The target is an MGMT family protein from Propionibacteriaceae.

Target sequence: MKAPTHQAPARPADVTVDLVLAAVDLVPEGRVVTYGDIAALVGTSARRVGTIMAQRGGEVSGWRVTNAQGGLPPHLLDLARKRWELEGIGWRDDRCLIRRHRADPLALAEAYDDLEH

Starting nanobody, numbered sequentially along the chain: QVQLQESGGGLVQPGGSLRLSCAASGDTFSRFNVGWYRQAPGHQRELVAVKRRYSRPKYTESVKGRFTISRDNARKMVYLQMNSLKPEDTAVYYCNAFRVDFWKPDGIIENYWGQGTQVTVSS

Co-folded model of the target and the binder:
């Protein structure tokens, strides 16, 4: 029997979108996280975070949230590179150097827990 | 398609307090960032406070610790609590609602203003 995919929500879908976007906005200037990092904070899946960022990532600092390899969708790369340059985030080719610039997960978790509810 | 109407301005003595209210209309108000700006005679409109939808409020330096922006999405209201008022706070105060897309060069994709409410702080 197949296990359900990770879209079994513990909360309403629009609340999850808001929490993902709030978590992204906590990422400090000069730092990046993966979709999986945000998913772990919020209690959802990396795929769900990726879908949310594709649709709504422009409302927040979407250039600071990448796949595990430091990449973004190709149509965003020109603007992402400009923002990475402005923030001192190193990059090569089509990806940021995420290992060098990864945000501190404990600091993010603390900031996330401090959000107004 | 957001309309904004400010209220709560008036005349107050230095050291006093006022609470500005901004009533919003529109089904999508909860998706907007909100802010308060002010404009004194002979000056350009300046930011006072902004509450981005997903961030903590930010304030211009001269009002930090004295002013507090808040919002009530259920009632479609934005507030500015102003304490310890000074004569230099005298201005017309404007409520602002806006949306951004950081994947666009100018960034702002919707931007709405109220008509303003006068605050006068007079000794």
């Amino acid at each position: 029997m197949k296990a359900p995919t990770h879209q079994a929500p513990a909360r309403p879908a629009d609340v999850t979108v808001d929490l993902v976007l709030a978590a992204v906005d906590l990422v400090p200037e000069g730092r990046v996280v993966t979709y999986g990092d945000i998913a772990a904070l919020v209690g959802t899946s990396a795929r769900r975070v990726g879908t949310i960022m594709a649709q709504r990532g422009g409302e927040v600092s979407g250039w600071r949230v990448t796949n595990a390899q430091g990449g973004l969708p190709p149509h965003l790369l020109d603007l992402a590179r400009k923002r990475w340059e402005l923030e001192g985030i190193g990059w090569r080719d089509d990806r940021c150097l995420i290992r060098r610039h990864r945000a501190d997960p404990l600091a993010l978790a603390e900031a996330y827990d401090d959000l107004e509810h | 398609q957001v309309q904004l109407q400010e209220s709560g301005g008036g005349l107050v003595q230095p050291g006093g307090s006022l609470r500005l209210s901004c009533a919003a209309s529109g089904d999508t108000f909860s998706r907007f960032n909100v802010g308060w700006y002010r404009q004194a005679p002979g000056h350009q409109r300046e930011l006072v406070a902004v509450k981005r939808r997903y961030s903590r409020p930010k304030y211009t330096e001269s009002v930090k610790g004295r002013f507090t922006i808040s919002r009530d999405n259920a009632r479609k209201m934005v507030y500015l609590q102003m304490n310890s008022l000074k004569p230099e706070d005298t201005a017309v105060y404007y409520c602002n609602a806006f949306r951004v897309d950081f994947w666009k060069p100018d960034g702002i994709i919707e931007n709405y203003w109220g008509q303003g409410t006068q605050v006068t702080v007079s000794s």

Every structure and outcome here is a computer model's prediction, and none is a laboratory measurement.

## Variant 1: W103P

According to the prediction, the W103P variant binds the target far worse than the baseline, which is the best design so far and for now the starting nanobody. W103, in the binder's CDR3 loop, lies against target G58, G62, W63, L76, L79 and A80. Glycines have no side chain, so they leave room for a broad ring beside the hydrophobic residues. With proline, the model cannot place the binder reliably. Proline both removes the ring and constrains the backbone, and either change could be responsible.

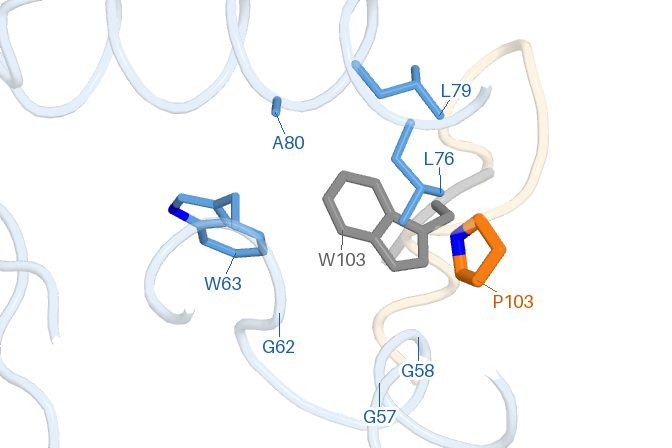
W103P near target G58, G62, W63, L76, L79 and A80, with the old side chain in gray, the new one in orange and target residues in blue. Throughout, dashed lines are the polar contacts of just the one model drawn; a bond that most other predictions lack is treated as absent in the text.

## Variant 2: D101N

The sequence containing D101N is predicted to bind about as tightly as the baseline. Binder D101, also in CDR3, only grazes target G58, and asparagine does the same. The mutation removes a negative charge while keeping nearly the same size and shape, so the charge itself appears dispensable. A tie does not replace the baseline, and D101 stays.

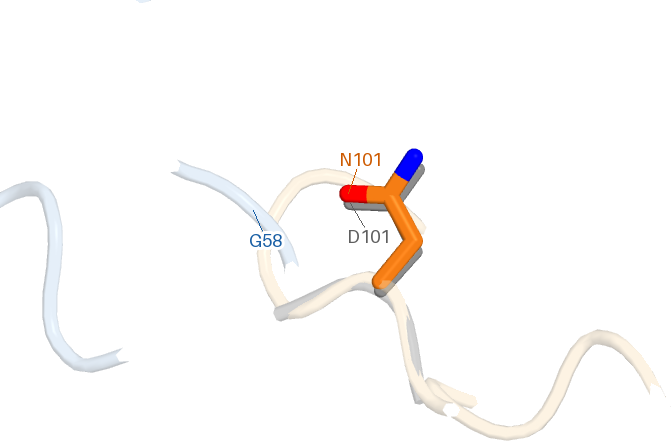
D101N beside target G58.

## Variant 3: R56E

Introducing R56E leaves the modelled grip on the target essentially unchanged. The binder's R56, in CDR2, brushes target A111 and D114, while glutamate makes no lasting contact. Elsewhere, binder Y54 gains a hydrogen bond to target D18. Tolerance of a full charge reversal suggests that this position sits at the fringe of the interface.

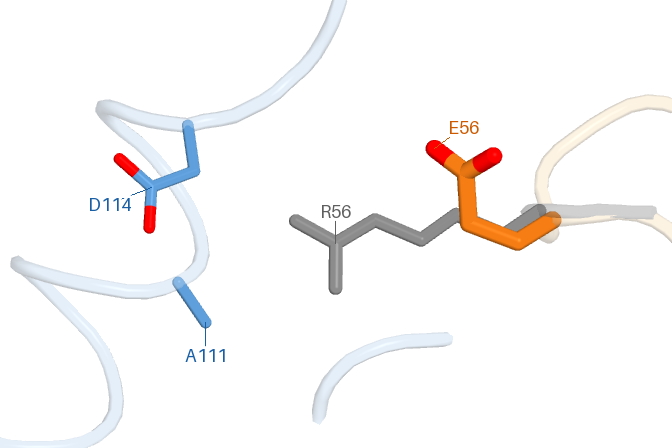
R56E with target A111 and D114.

## Variant 4: D101S

The D101S variant is predicted to bind worse than the baseline. Serine skims target G58 just as aspartate does. Binder Y54 again gains a hydrogen bond to target D18, while binder F102 loses its packing against G58. Since asparagine is tolerated and the shorter serine is not, position 101 may help shape the loop that presents its neighbors.

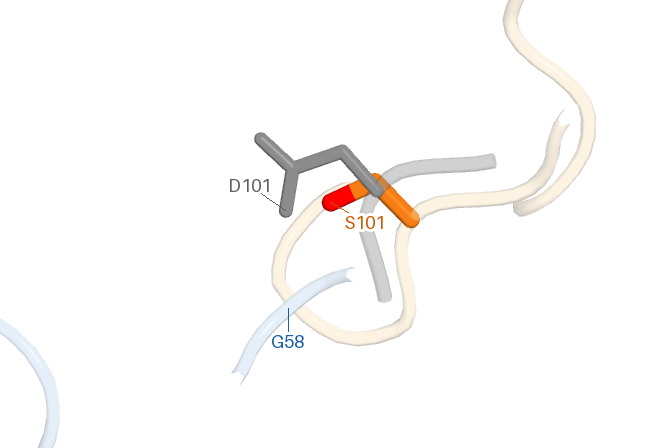
D101S next to target G58.

## Variant 5: F102L

The sequence with F102L has about the same computed affinity as the baseline. In CDR3, F102 rests against target G58, E59, V60 and W63, and its backbone forms a hydrogen bond with that of G58. Leucine keeps this bond and the packing against V60 and W63, and adds a backbone hydrogen bond to target R83. It gives up packing against G58 and E59, and binder W103 also loses G58. An aromatic ring therefore seems optional if a hydrophobic side chain still covers V60 and W63.

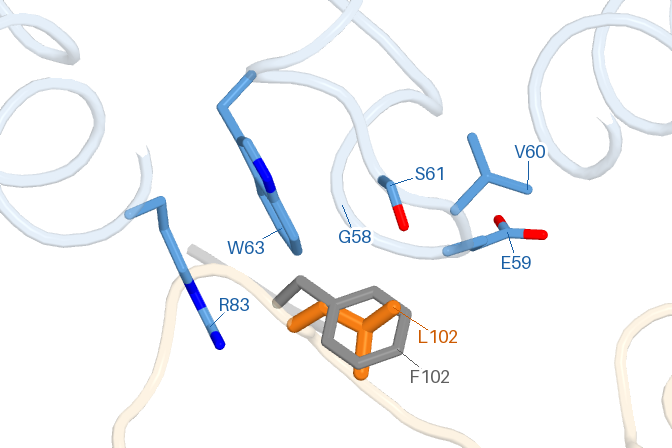
F102L among target G58, E59, V60, W63 and R83.

## Variant 6: F102Y

Placing F102Y on the baseline makes no real difference to its predicted grip. Tyrosine preserves the backbone hydrogen bond with target G58 and still lies against E59, V60 and W63, trading packing against G58 for packing against R83. The site evidently has room for the added hydroxyl but offers no clear reward for it. F102 is retained.

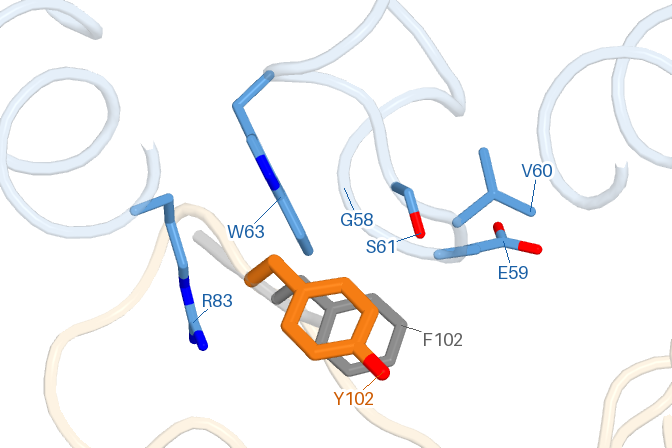
F102Y with target G58, E59, V60, W63 and R83.

## Variant 7: R99K

In the model, the R99K variant binds much as the baseline does. R99, in the binder's CDR3, makes only glancing contact with target E59, and lysine has no persistent partner on the target. That light touch seems to contribute little. Both residues are positive, so this comparison does not test whether the charge matters.

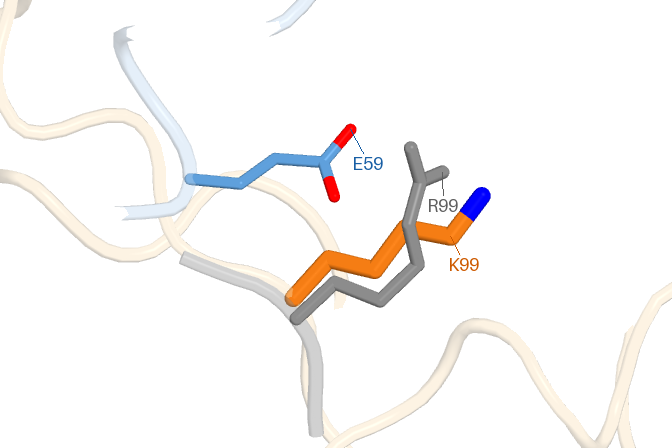
R99K near target E59.

## Variant 8: W103Y

The sequence carrying W103Y is expected to bind more loosely than the baseline. Tyrosine still meets target G58, G62 and L76 and picks up G57, but it no longer reaches W63, L79 or A80. Binder F102 also loses its packing against G58. Being aromatic is apparently not enough here, probably because tyrosine cannot cover as much of the hydrophobic patch as tryptophan's fused rings do.

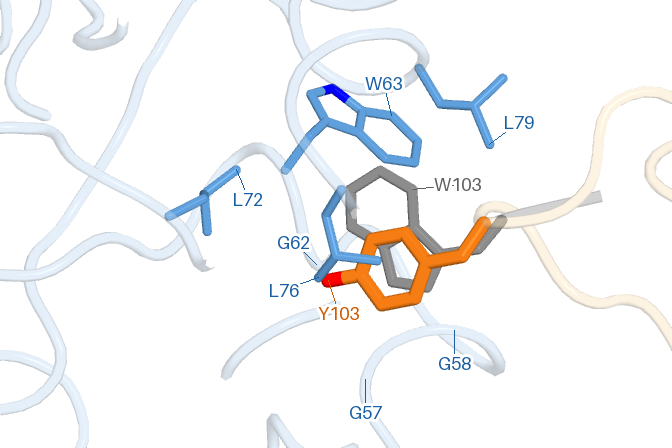
W103Y among target G57, G58, G62, W63, L76 and L79.

## Variant 9: V100A

Adding V100A to the baseline loosens its predicted hold. Valine and alanine at this CDR3 position both sit lightly against target G58 and E59, so the contacts do not explain the loss. One possibility is that the branched valine steadies the loop, a job the smaller alanine would do less well.

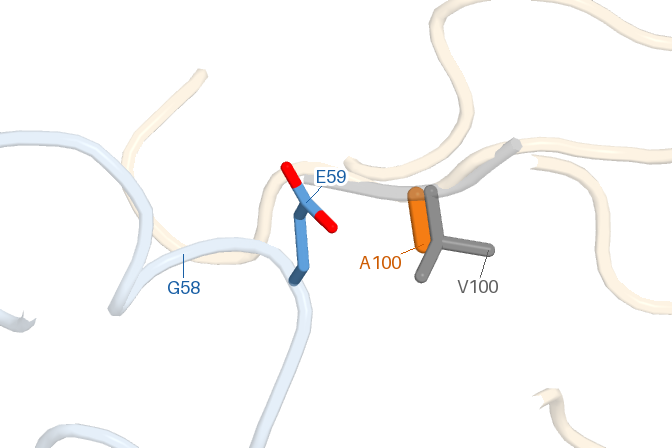
V100A beside target G58 and E59.

## Variant 10: R53H

According to the prediction, the R53H variant binds no differently from the baseline. R53, in the binder's CDR2, forms salt bridges with target D18 and E59 but also brings its positive charge close to target R56. Histidine, usually uncharged, merely brushes target D18 and R56. Relief from repulsion may offset the lost attraction, a reminder to judge a salt bridge together with the charges around it. R53 remains in the baseline.

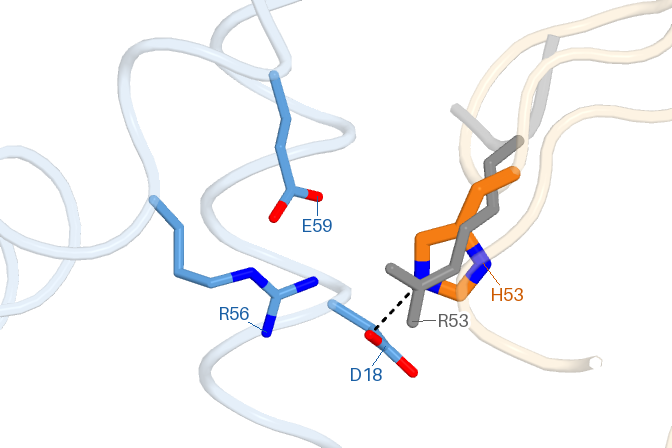
R53H with target D18, R56 and E59.

## Variant 11: D101L

The sequence containing D101L is predicted to bind far more loosely than the baseline. Aspartate's only contact is its faint one with target G58, yet with leucine the model finds no dependable binding arrangement. Leucine is branched like aspartate and asparagine, but its side chain cannot form hydrogen bonds. This hints that the loop needs a polar group here.

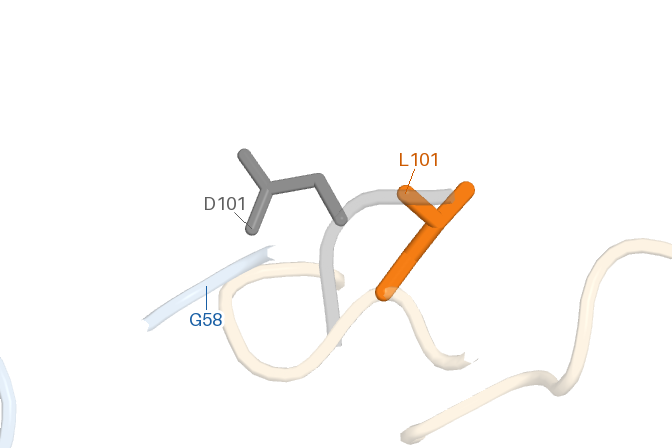
D101L near target G58.

## Variant 12: W103L

Grafting W103L onto the baseline greatly weakens its modelled grip. The packing of tryptophan against target G58, G62, W63, L76, L79 and A80 gives way to a complex too uncertain to interpret. Leucine is hydrophobic and lacks proline's backbone constraint, so the three substitutions at this position together point to a need for a large, flat ring system.

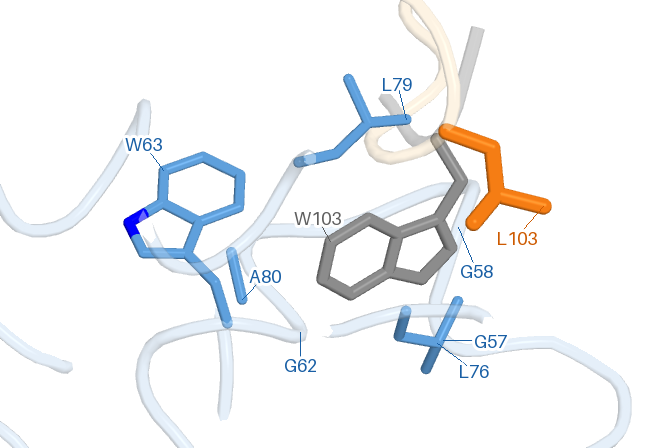
W103L with target G58, G62, W63, L76, L79 and A80.

## Variant 13: D101A

The D101A variant is computed to bind far worse than the baseline. As with leucine, the binder cannot be positioned with confidence, and losing a slight contact with target G58 hardly accounts for that. At position 101, asparagine matches aspartate, serine falls short, and both nonpolar residues fall much further. The order fits a structural role for a polar side chain of aspartate's size, although the contacts do not demonstrate one.

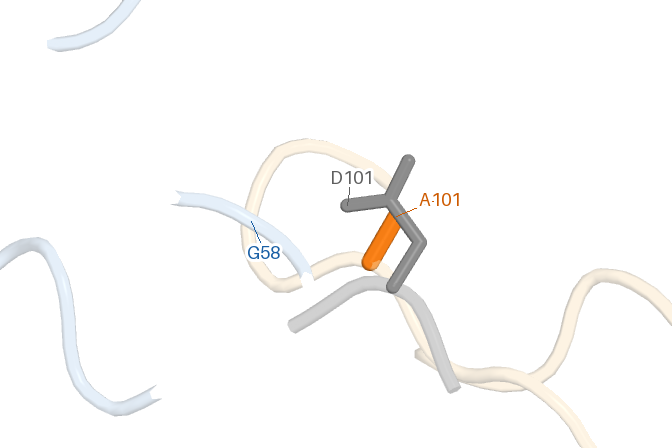
D101A alongside target G58.

## Variant 14: F102Q

The sequence with F102Q binds more loosely than the baseline in the prediction. Glutamine keeps the backbone hydrogen bond with target G58 and the packing against W63, and, like leucine, makes a backbone hydrogen bond to R83. Unlike phenylalanine, leucine and tyrosine, it does not pack against V60. A polar amide is probably a poor cover for that hydrophobic spot, even with the backbone bonds in place.

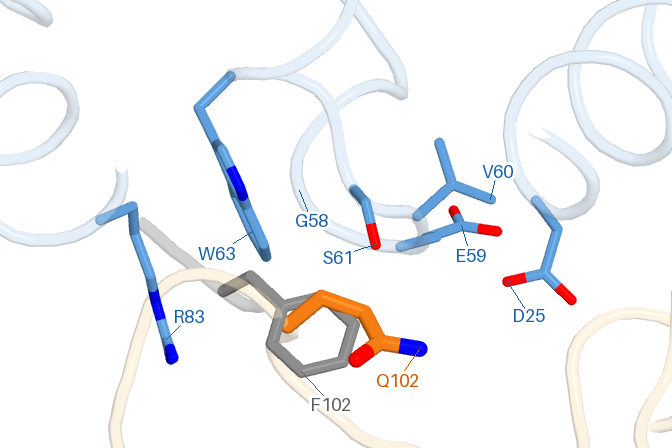
F102Q among target G58, E59, V60, W63 and R83.

## Variant 15: S55K

Introducing S55K improves the predicted grip, and this variant becomes the baseline. S55, in the binder's CDR2, forms a hydrogen bond with target D25. Lysine instead lies along D25 and bonds to its backbone, at the price of approaching the positive target R64. Binder Y54 gains a hydrogen bond to target D18, and binder F102 loses its packing against G58. Both shifts also occur with D101S, so the likelier source of the gain is a long, positive side chain beside the acidic D25.

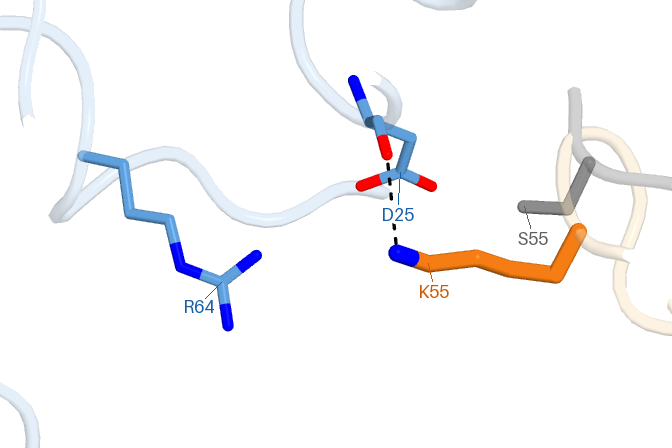
S55K with target D25 and R64.

## Variant 16: R53T

The R53T variant is predicted to bind worse than the baseline, which now carries K55. Threonine gives up the salt bridges with target D18 and E59 and makes no stable contact in their place. Binder K55 swaps its bond to the backbone of target D25 for a salt bridge, Y54 loses its hydrogen bond to target D18, and F102 shifts its packing from target R83 to G58. Histidine, tolerated on the earlier baseline, still touches the target, so threonine may simply be too short.

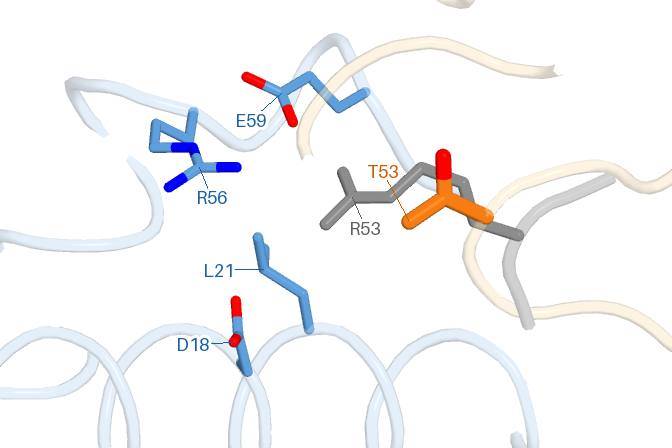
R53T near target D18, L21, R56 and E59.

## Variant 17: K55Y

The sequence carrying K55Y is expected to bind far more loosely than the baseline. Tyrosine still lies against target D25 and forms a hydrogen bond with it, and the like-charge pairing with target R64 disappears. Binder F102 loses its packing against target R83. These modest changes do not explain so large a drop. A rigid, neutral ring may suit the space beside D25 less well than flexible lysine or small serine.

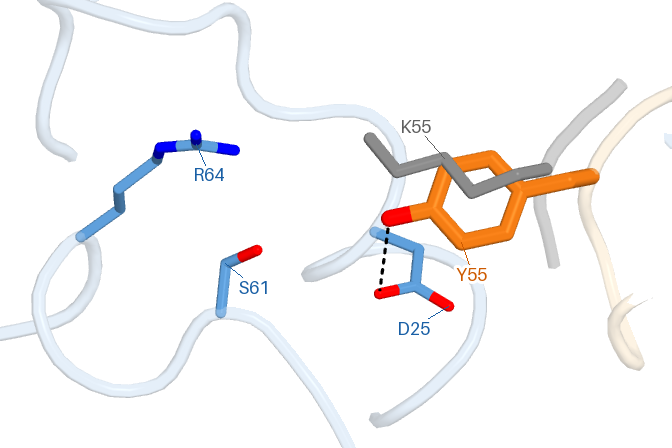
K55Y with target D25, S61 and R64.

## Variant 18: Y54F

Adding Y54F strengthens the modelled grip, and the mutation joins S55K in the baseline. In CDR2, binder Y54 rests against target L21, A22, D25 and V60 and forms a hydrogen bond with D18. Phenylalanine keeps the packing and loses that bond. Binder K55 exchanges its bond to the D25 backbone for a salt bridge, and F102 moves from target R83 back to G58. R53T produces these same shifts, so they do not ensure a gain. More plausibly, this largely hydrophobic patch prefers a plain ring, and the hydroxyl's bond does not repay the cost of shedding water.

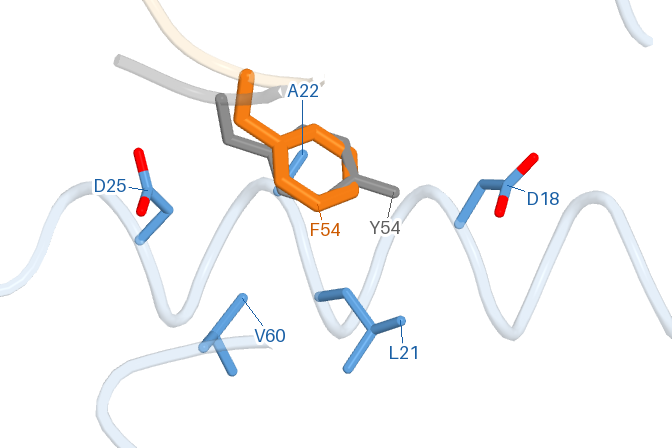
Y54F among target D18, L21, A22, D25 and V60.

## Variant 19: R31K

According to the prediction, the R31K variant binds far worse than the baseline. R31, in the binder's CDR1, lies against target R56 despite their like charges and forms a salt bridge with target E59. Lysine keeps only the unfavorable closeness to R56, and binder K55 loses its salt bridge with target D25 as well. Arginine's flat guanidinium group can stack against another arginine while pairing with a carboxylate, which may be why charge alone is no substitute.

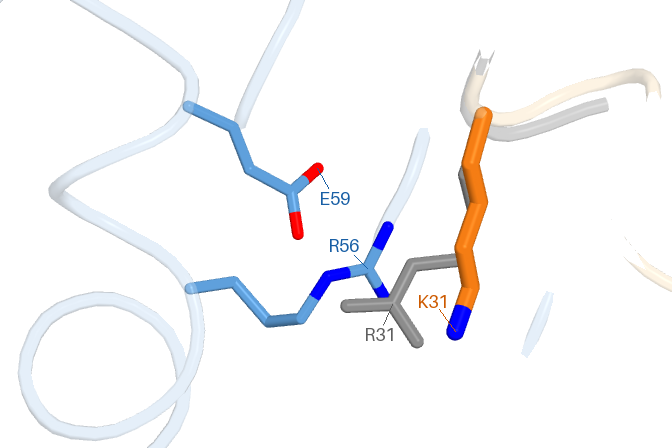
R31K beside target R56 and E59.

## What the predictions favor

The best design overall carries Y54F and S55K. It is predicted to bind far better than the starting nanobody, and its modelled interface is moderately confident.

Final sequence: QVQLQESGGGLVQPGGSLRLSCAASGDTFSRFNVGWYRQAPGHQRELVAVKRRFKRPKYTESVKGRFTISRDNARKMVYLQMNSLKPEDTAVYYCNAFRVDFWKPDGIIENYWGQGTQVTVSS

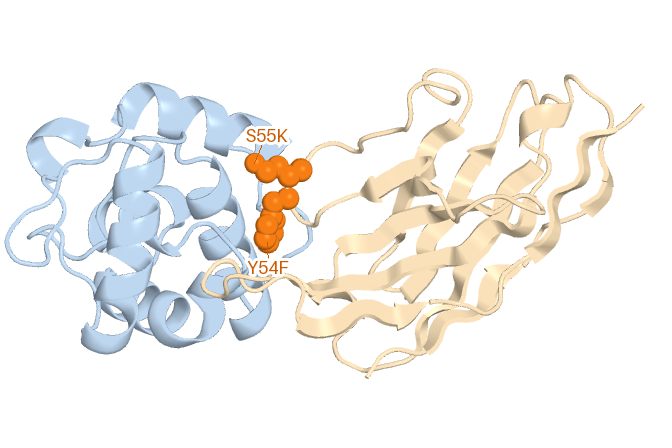
The whole final complex, with the target in pale blue, the binder in pale orange and the side chains that differ from the start as orange spheres.

The predictions favor a binder that covers the target's hydrophobic patches with well-fitted side chains. Binder position 103 calls for tryptophan, spanning target G58, G62, W63, L76, L79 and A80. Position 102 needs a hydrophobic side chain over target V60 and W63, whether phenylalanine, leucine or tyrosine, with its backbone bonded to G58. At position 54, phenylalanine is preferred to tyrosine against target L21, A22 and V60.

Around these patches, the predictions favor positive residues facing the target's acids: lysine at 55 beside D25, and arginine at 31 between R56 and E59. Arginine at 53 pairs with D18 and E59, though histidine does about as well on the starting design. Binder positions 56 and 99 tolerate the changes tried.

In the model, the changes to avoid are smaller residues at 103, glutamine at 102, tyrosine at 55, threonine at 53 and lysine at 31. Valine at 100 and aspartate or asparagine at 101 are also worth keeping, since they hardly contact the target but may hold CDR3 in shape.